The surface this binder covers is a patch of aromatic and other hydrophobic side chains, edged with charged residues and flanked by a loop and the C-terminal tail. It belongs to an ArnR1-like winged helix-turn-helix domain-containing protein from the DPANN group.

The target sequence: MREEERAWILFKLLRHWGGKHTSLDNLPKGQPKNVAKQIKEACKEMIKDGLILSKPTHYGLEISLNPRRKKEIIEIVSKYYDIPFDIF

The starting design, an 89-residue minibinder: MDELLDKLEKQVEKFEERVGNSPEKFDINRSGLNMVIELVLEEYKKDPKKTKKQKKRFKKIIKKAKKVAKKFGKKYEDEFQKLIDLVDN

In silico complex, binder last:
Amino acid sequence: MREEERAWILFKLLRHWGGKHTSLDNLPKGQPKNVAKQIKEACKEMIKDGLILSKPTHYGLEISLNPRRKKEIIEIVSKYYDIPFDIF
Amino acid sequence: MDELLDKLEKQVEKFEERVGNSPEKFDINRSGLNMVIELVLEEYKKDPKKTKKQKKRFKKIIKKAKKVAKKFGKKYEDEFQKLIDLVDN
Repeated sequence: MREEERAWILFKLLRHWGGKHTSLDNLPKGQPKNVAKQIKEACKEMIKDGLILSKPTHYGLEISLNPRRKKEIIEIVSKYYDIPFDIF
Repeated sequence: MDELLDKLEKQVEKFEERVGNSPEKFDINRSGLNMVIELVLEEYKKDPKKTKKQKKRFKKIIKKAKKVAKKFGKKYEDEFQKLIDLVDN
């Protein structure tokens, strides 16, 4: 389901990089190829929606969480992962 | 620590429900649960007042996830076993 993928992406960006920049190619590492493709597609949709910010670099596309959308991001993640966000 | 273990236990219950026998659901839900367990483990290791009871509970909760992962392959079962082992260290 698309919402599970969106929640996973946002949680991973919150958990592992604290909202910092990472590469789009690094995001789906560790997933099977079909899942990795779906993750990248969902991420590109969230860039269009403004939930994720992107910046082209010579190393590839860098992505980060949009700090102006923090409330919406937390709401999406909380549907699937019920943990205190103050521990991030 | 008990509140965090309460939340983790609920998260494992949701994991079981969401995955069922679906390999497609397993991959992303397994990855998400691993991230939750790692967060709980970090807090556990920081907690100077953690108890033997909390340690046993934490391992028991992860063992429930391990049982689900066994249906999908040995490597995934081993992945959760590594997390169980880290609770002891």

All structures and effects here were computed, not measured: each outcome reflects a model's assessment of a predicted interface.

At the start, the binder's second helix lay across target Trp8, Phe11 and Arg15, while its first helix ran along the tail, from target Lys79 to Pro84. Each round altered the best design so far, the incumbent. Residues belong to the binder unless marked as the target's.

## Round 1: positions 6, 7 and 39

The short version for lysine in place of Asp6, arginine in place of Lys7 and isoleucine in place of Leu39: better predicted binding.

Ile39 kept leucine's contacts with target Phe11, Arg15, Ile83 and Phe88 and also reached target Ile87, so its shape may have suited this largely hydrophobic patch. Arg7 preserved the salt bridge to target Asp82, and position 6 made no lasting contact either way. No single change could be credited, and all three were carried forward.

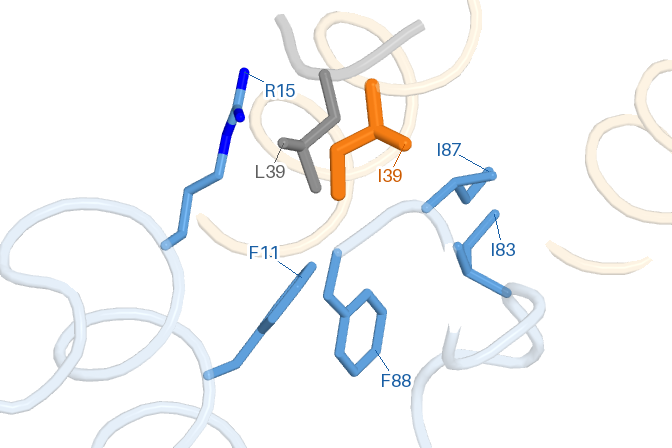
Isoleucine (orange) in place of Leu39 (gray), with target Phe11, Arg15, Ile83, Ile87 and Phe88 in blue. Dashes in these pictures mark polar contacts in a single prediction; a bond that most other predictions lack is treated as absent in the text.

## Round 2: position 43

With methionine in place of Glu43, predicted binding came out level with the incumbent, which stayed.

This second-helix position traded packing against target Ile87 for packing against target Pro84. Exchanging one nonpolar neighbour for another apparently offered no net benefit.

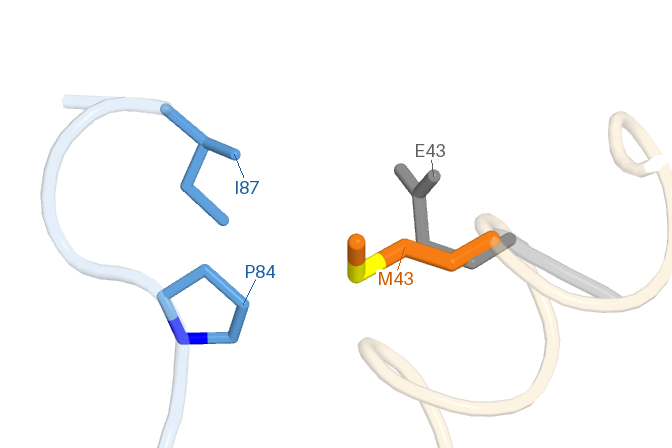
Methionine in place of Glu43, near target Pro84 and Ile87.

## Round 3: positions 25, 27 and 31

When glutamate went in place of Lys25, isoleucine in place of Asp27 and threonine in place of Ser31, the modelled hold on the target weakened sharply.

In the incumbent, Lys25 rested against target Met1, Asp27 lay against target Pro32, and Ser31 hydrogen-bonded to target Trp8. The variant could not be placed reliably, so its contacts were unknown. Branched side chains may have crowded this stretch of the second helix, or the charge reversal may have hurt. None was kept.

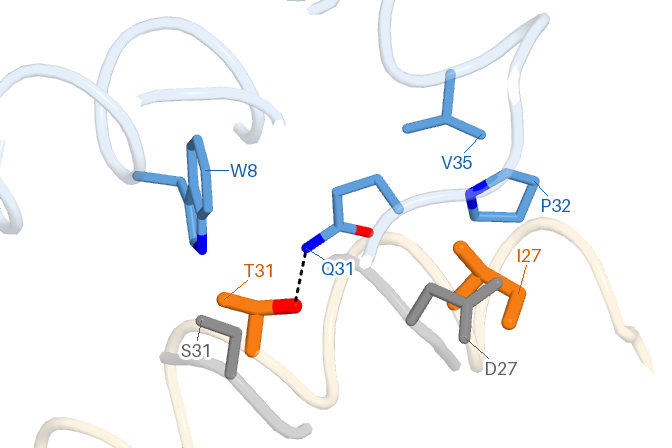
Isoleucine in place of Asp27 and threonine in place of Ser31, with target Trp8, Gln31, Pro32 and Val35.

## Round 4: positions 7, 40 and 48

A variant with lysine in place of Arg7, isoleucine in place of Val40 and lysine in place of Pro48 was expected to bind about as tightly as the incumbent.

Lys7, also positively charged, maintained the salt bridge to target Asp82. Val40 had only grazed target Ile83, and neither Ile40 nor loop position 48 steadily engaged the target. The incumbent stood.

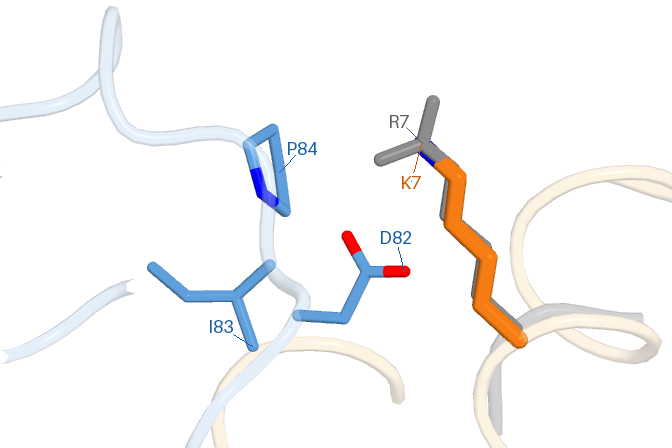
Lysine in place of Arg7, beside target Asp82, Ile83 and Pro84.

## Round 5: positions 14, 17 and 27

Leucine in place of Lys14, lysine in place of Glu17 and alanine in place of Asp27 were together expected to improve binding.

Ala27 still packed against target Pro32 and added a backbone hydrogen bond to target Gln31, while nearby Glu24 gained contact with target Val35. A small, uncharged residue plausibly let the helix settle against the target's loop. Positions 14 and 17 had no steady contacts, though an indirect contribution remained possible. All three changes entered the incumbent.

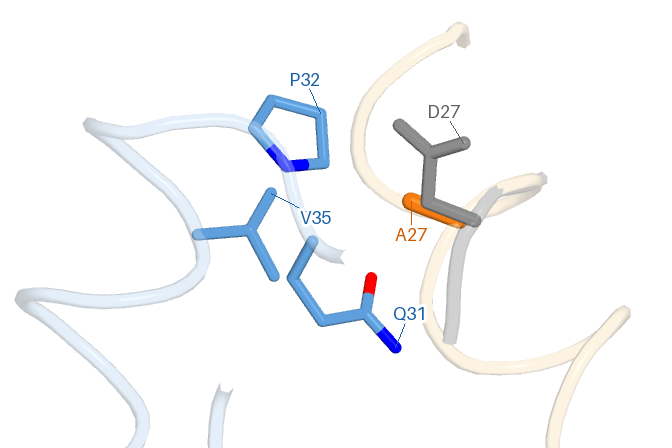
Alanine in place of Asp27, with target Gln31, Pro32 and Val35.

## Round 6: positions 18, 31 and 38

With alanine in place of Arg18, methionine in place of Ser31 and arginine in place of Glu38, the complex was predicted to form far less readily.

Each original residue had a polar partner: Arg18 the backbone of target Tyr80, Ser31 target Trp8, and Glu38 target Arg15. No trustworthy arrangement emerged for the variant, which was dropped. Methionine may have been too large beside the tryptophan, and Arg38 may have repelled target Arg15.

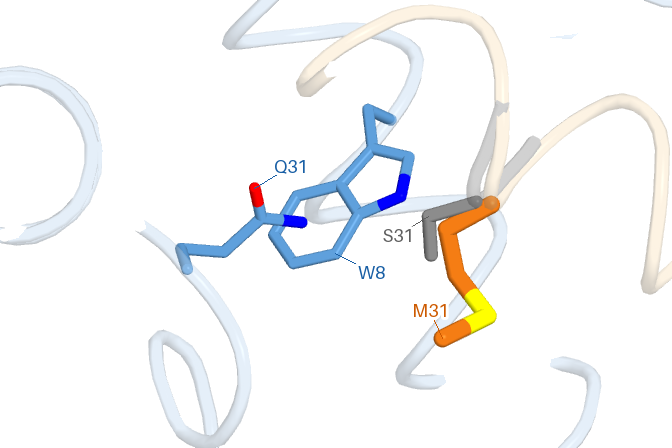
Methionine in place of Ser31, laid onto the earlier design's pose beside target Trp8 and Gln31.

## Round 7: position 82

The short version for glutamate in place of Lys82: likely no change in predicted binding.

Neither side chain at this fourth-helix position held a contact with the target, which probably explains why reversing the charge mattered so little. Lys82 stayed.

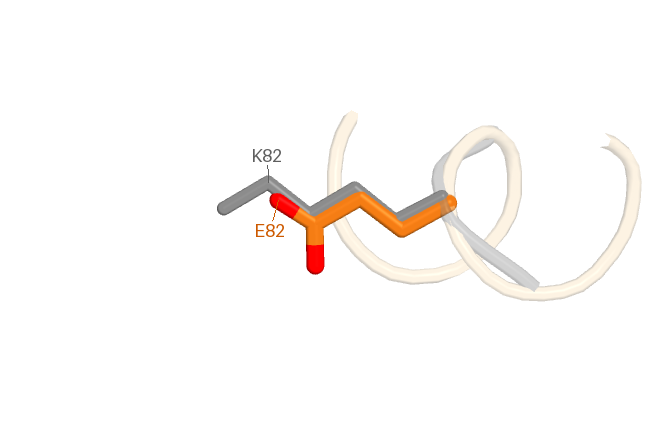
Glutamate in place of Lys82, with no target residue near enough to draw.

## Round 8: positions 7, 27 and 39

For lysine in place of Arg7, proline in place of Ala27 and leucine in place of Ile39, the computed result was parity with the incumbent.

Lys7 retained the salt bridge to target Asp82. Pro27 lost the backbone hydrogen bond to target Gln31 but set its nonpolar ring against target Pro32 and Val35. Leu39 gave up target Ile87 and Phe88. These shifts may have been minor or may have offset each other, and the changes were not adopted.

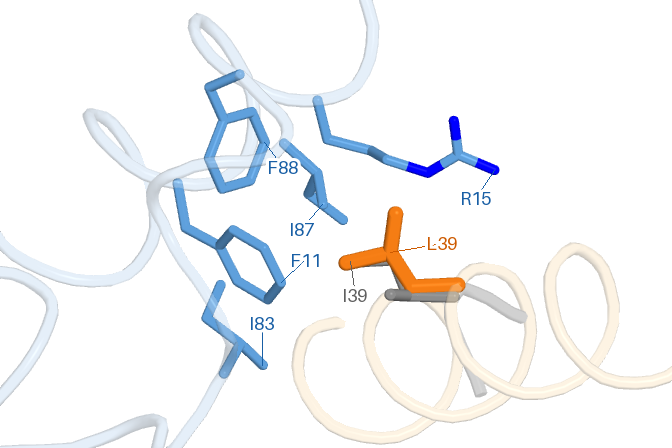
Leucine in place of Ile39, among target Phe11, Arg15, Ile83, Ile87 and Phe88.

## Round 9: position 7

When leucine went in place of Arg7, binding was predicted to persist essentially unchanged.

Leucine packed against target Pro84 but could not form a salt bridge with target Asp82. That charge pair therefore looked dispensable, as salt bridges exposed to water often are. The incumbent kept Arg7.

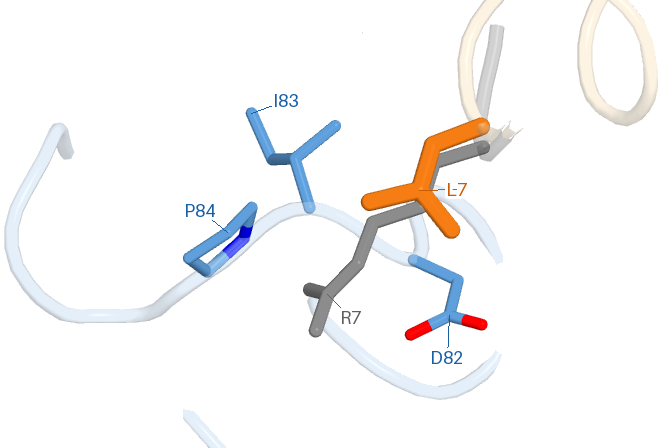
Leucine in place of Arg7, next to target Asp82, Ile83 and Pro84.

## Round 10: position 30

The variant with glycine in place of Arg30 was expected to bind more tightly than the incumbent.

Arg30, on the second helix, had only brushed target Gly30, and the new glycine made no steady contact. Nearby, Ile28 gained packing against target Glu4. Removing a long side chain may have let the helix sit better, but the contacts did not clearly explain the gain. The glycine was carried forward.

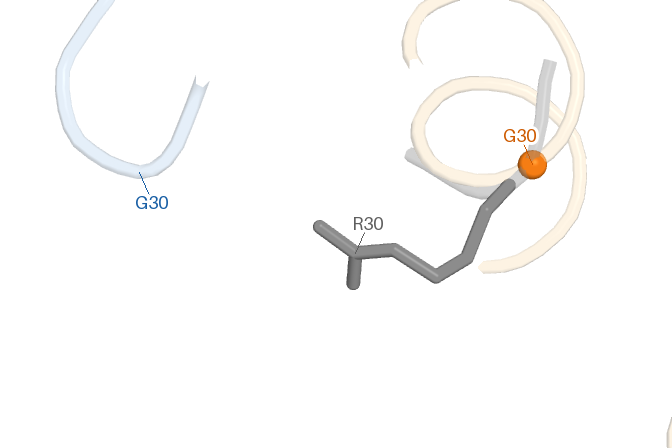
Glycine in place of the binder's Arg30, near the target's Gly30.

## Round 11: position 18

Alanine in place of Arg18, this time alone, was expected to leave binding as it was.

Arginine's packing against target Tyr80 and its hydrogen bond to that residue's backbone both disappeared, leaving alanine in glancing contact with target Glu4. This tolerance suggested that the large loss in round 6 owed more to position 31, position 38 or the combination. Arg18 remained.

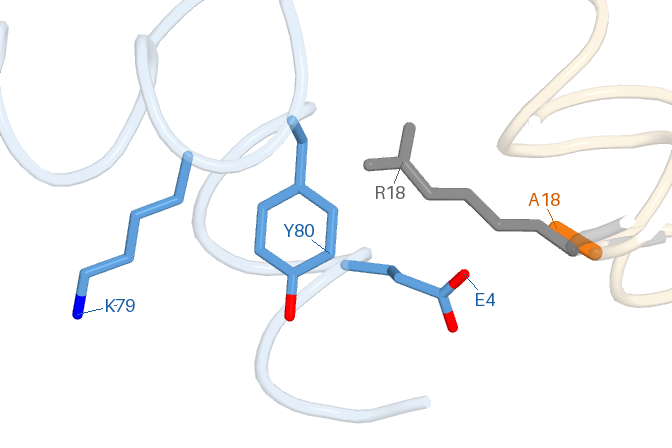
Alanine in place of Arg18, with target Glu4, Lys79 and Tyr80.

## Round 12: positions 24, 35 and 42

With isoleucine in place of Glu24 and tryptophan in place of both Met35 and Glu42, the complex was predicted to form less readily.

Ile24 lost glutamate's hydrogen bond to target Asn34, and Trp42 lost the salt bridge to target Arg15 without finding another partner. Trp35 covered target Trp8, Phe11, Lys12 and Arg15, as methionine had, and added target His16. Either the missing polar contacts or the extra bulk could have been responsible. The variant was set aside.

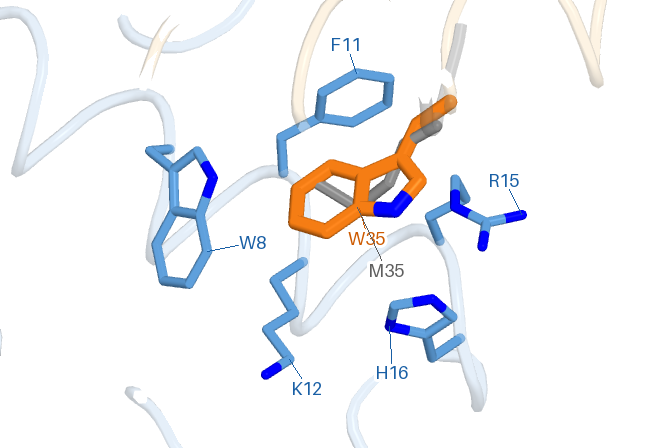
Tryptophan in place of Met35, with target Trp8, Phe11, Lys12, Arg15 and His16.

## Round 13: positions 4, 35 and 42

The short version for phenylalanine in place of Leu4, glutamate in place of Met35 and leucine in place of Glu42: worse predicted binding.

Glu35 formed salt bridges with target Lys12 and Arg15 and a hydrogen bond with target His16, but no longer lay against target Trp8. Partly burying a charge can cost more than new pairings repay. However, Leu42 also lost the bridge to target Arg15, and Phe4 lost touch with target Ile87, so the cause was not isolated. The incumbent held.

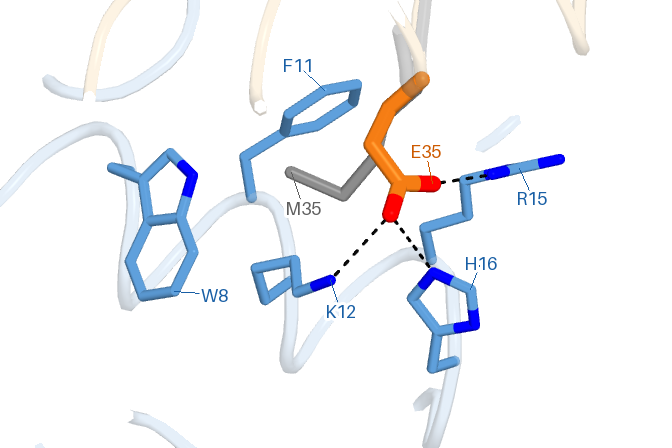
Glutamate in place of Met35, with target Trp8, Phe11, Lys12, Arg15 and His16.

## Round 14: positions 7, 27 and 39

For lysine in place of Arg7, serine in place of Ala27 and leucine in place of Ile39, computed binding showed a loss relative to the incumbent.

The contacts offered no clear reason. Lys7 still paired with target Asp82, Ser27 added a hydrogen bond to target Gln31 while losing target Val35, and Leu39 lost target Ile83. Neighbouring Ile28 also let go of target Met1 and Glu4, hinting that serine had shifted this end of the helix. Nothing was carried forward.

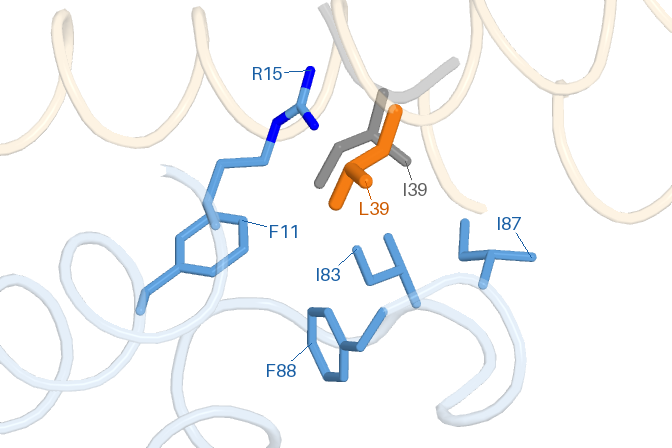
Leucine in place of Ile39, beside target Phe11, Arg15, Ile83, Ile87 and Phe88.

## Round 15: position 4

When isoleucine went in place of Leu4, the modelled hold on the target stayed about the same.

Leu4 had rested on target Pro84 and Ile87, whereas isoleucine made no lasting contact. Packing at the start of the first helix thus seemed to contribute little. Leu4 was retained.

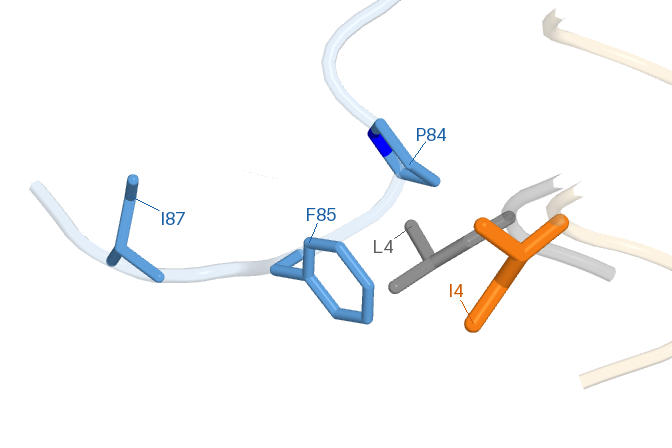
Isoleucine in place of Leu4, near target Pro84, Phe85 and Ile87.

## Round 16: position 38

The variant with proline in place of Glu38 was expected to bind more weakly than the incumbent.

The salt bridge to target Arg15 gave way to a faint touch. Proline also lacks the backbone amide hydrogen that a helix relies on, so distortion may have mattered as much as the lost charge, particularly since round 1 had improved while losing this bridge. Glu38 stayed.

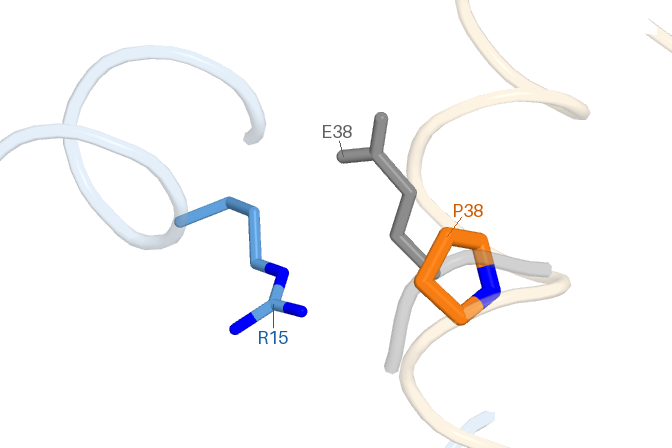
Proline in place of Glu38, beside target Arg15.

## Round 17: positions 7, 39 and 86

Lysine in place of Arg7, leucine in place of Ile39 and lysine in place of Leu86 were expected to leave binding much as it was.

Lys7 kept the bridge to target Asp82, Leu39 held isoleucine's contacts except target Phe88, and position 86 on the fourth helix remained outside the interface. Round 14 had shared the first two changes, so this tie pointed to Ser27 as the likely liability there. The incumbent was unchanged.

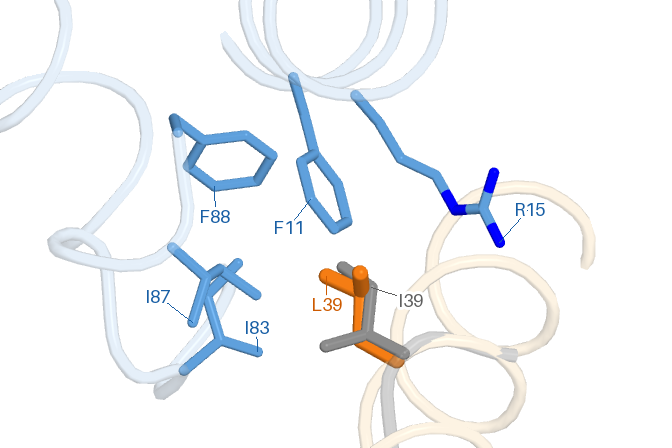
Leucine in place of Ile39, with target Phe11, Arg15, Ile83, Ile87 and Phe88.

## Round 18: position 43

With proline in place of Glu43, the complex was predicted to form about as readily as before.

Contact with target Ile87 vanished at no evident cost. Together with round 2, this suggested that position 43 was peripheral, perhaps explaining why it accepted proline when position 38 did not. The change was not kept.

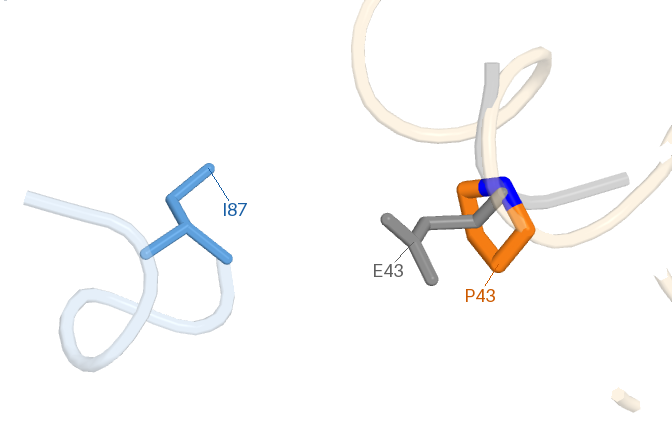
Proline in place of Glu43, near target Ile87.

## What the target wants

The best design overall came from round 10 and was predicted to bind far better than the start. It carried Lys6, Arg7, Leu14, Lys17, Ala27, Gly30 and Ile39, and its interface was modelled with confidence.

The final sequence: MDELLKRLEKQVELFEKRVGNSPEKFAINGSGLNMVIEIVLEEYKKDPKKTKKQKKRFKKIIKKAKKVAKKFGKKYEDEFQKLIDLVDN

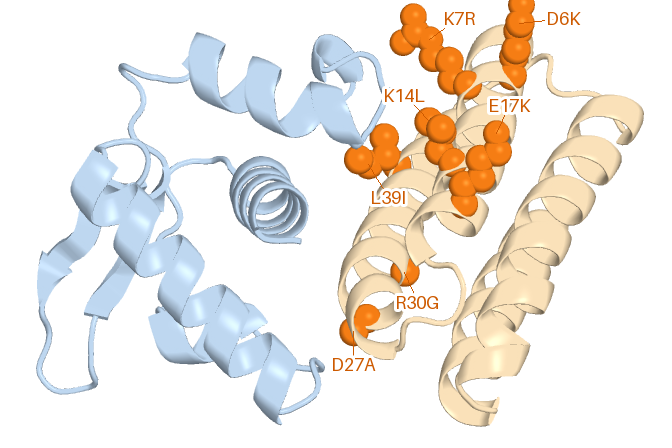
The whole final complex, with the target in pale blue, the binder in pale orange and the side chains that differ from the start as orange spheres.

The predictions favored an interface carried by the second helix, with hydrophobic residues along its middle: Ile28 and Met35 against target Trp8, Val36 against target Phe11, and isoleucine or leucine at 39 between target Phe11 and the tail. Positions 28 and 36 were never varied, so their role was inferred from contacts alone.

Near the target's loop, they favored compact side chains: alanine or perhaps proline at 27, glycine over arginine at 30, and serine at 31 to hydrogen-bond with target Trp8. Around the edges, the best design kept Glu38 and Glu42 paired with target Arg15, and Glu24 bonded to target Asn34. Positions 4, 7, 18 and 43 tolerated losing contacts.

The predictions argued directly against proline at 38 and indirectly against serine at 27. Larger residues at 31, arginine at 38, tryptophan or glutamate at 35, and hydrophobic residues at 42 also looked worth avoiding, although each was tried only alongside other changes.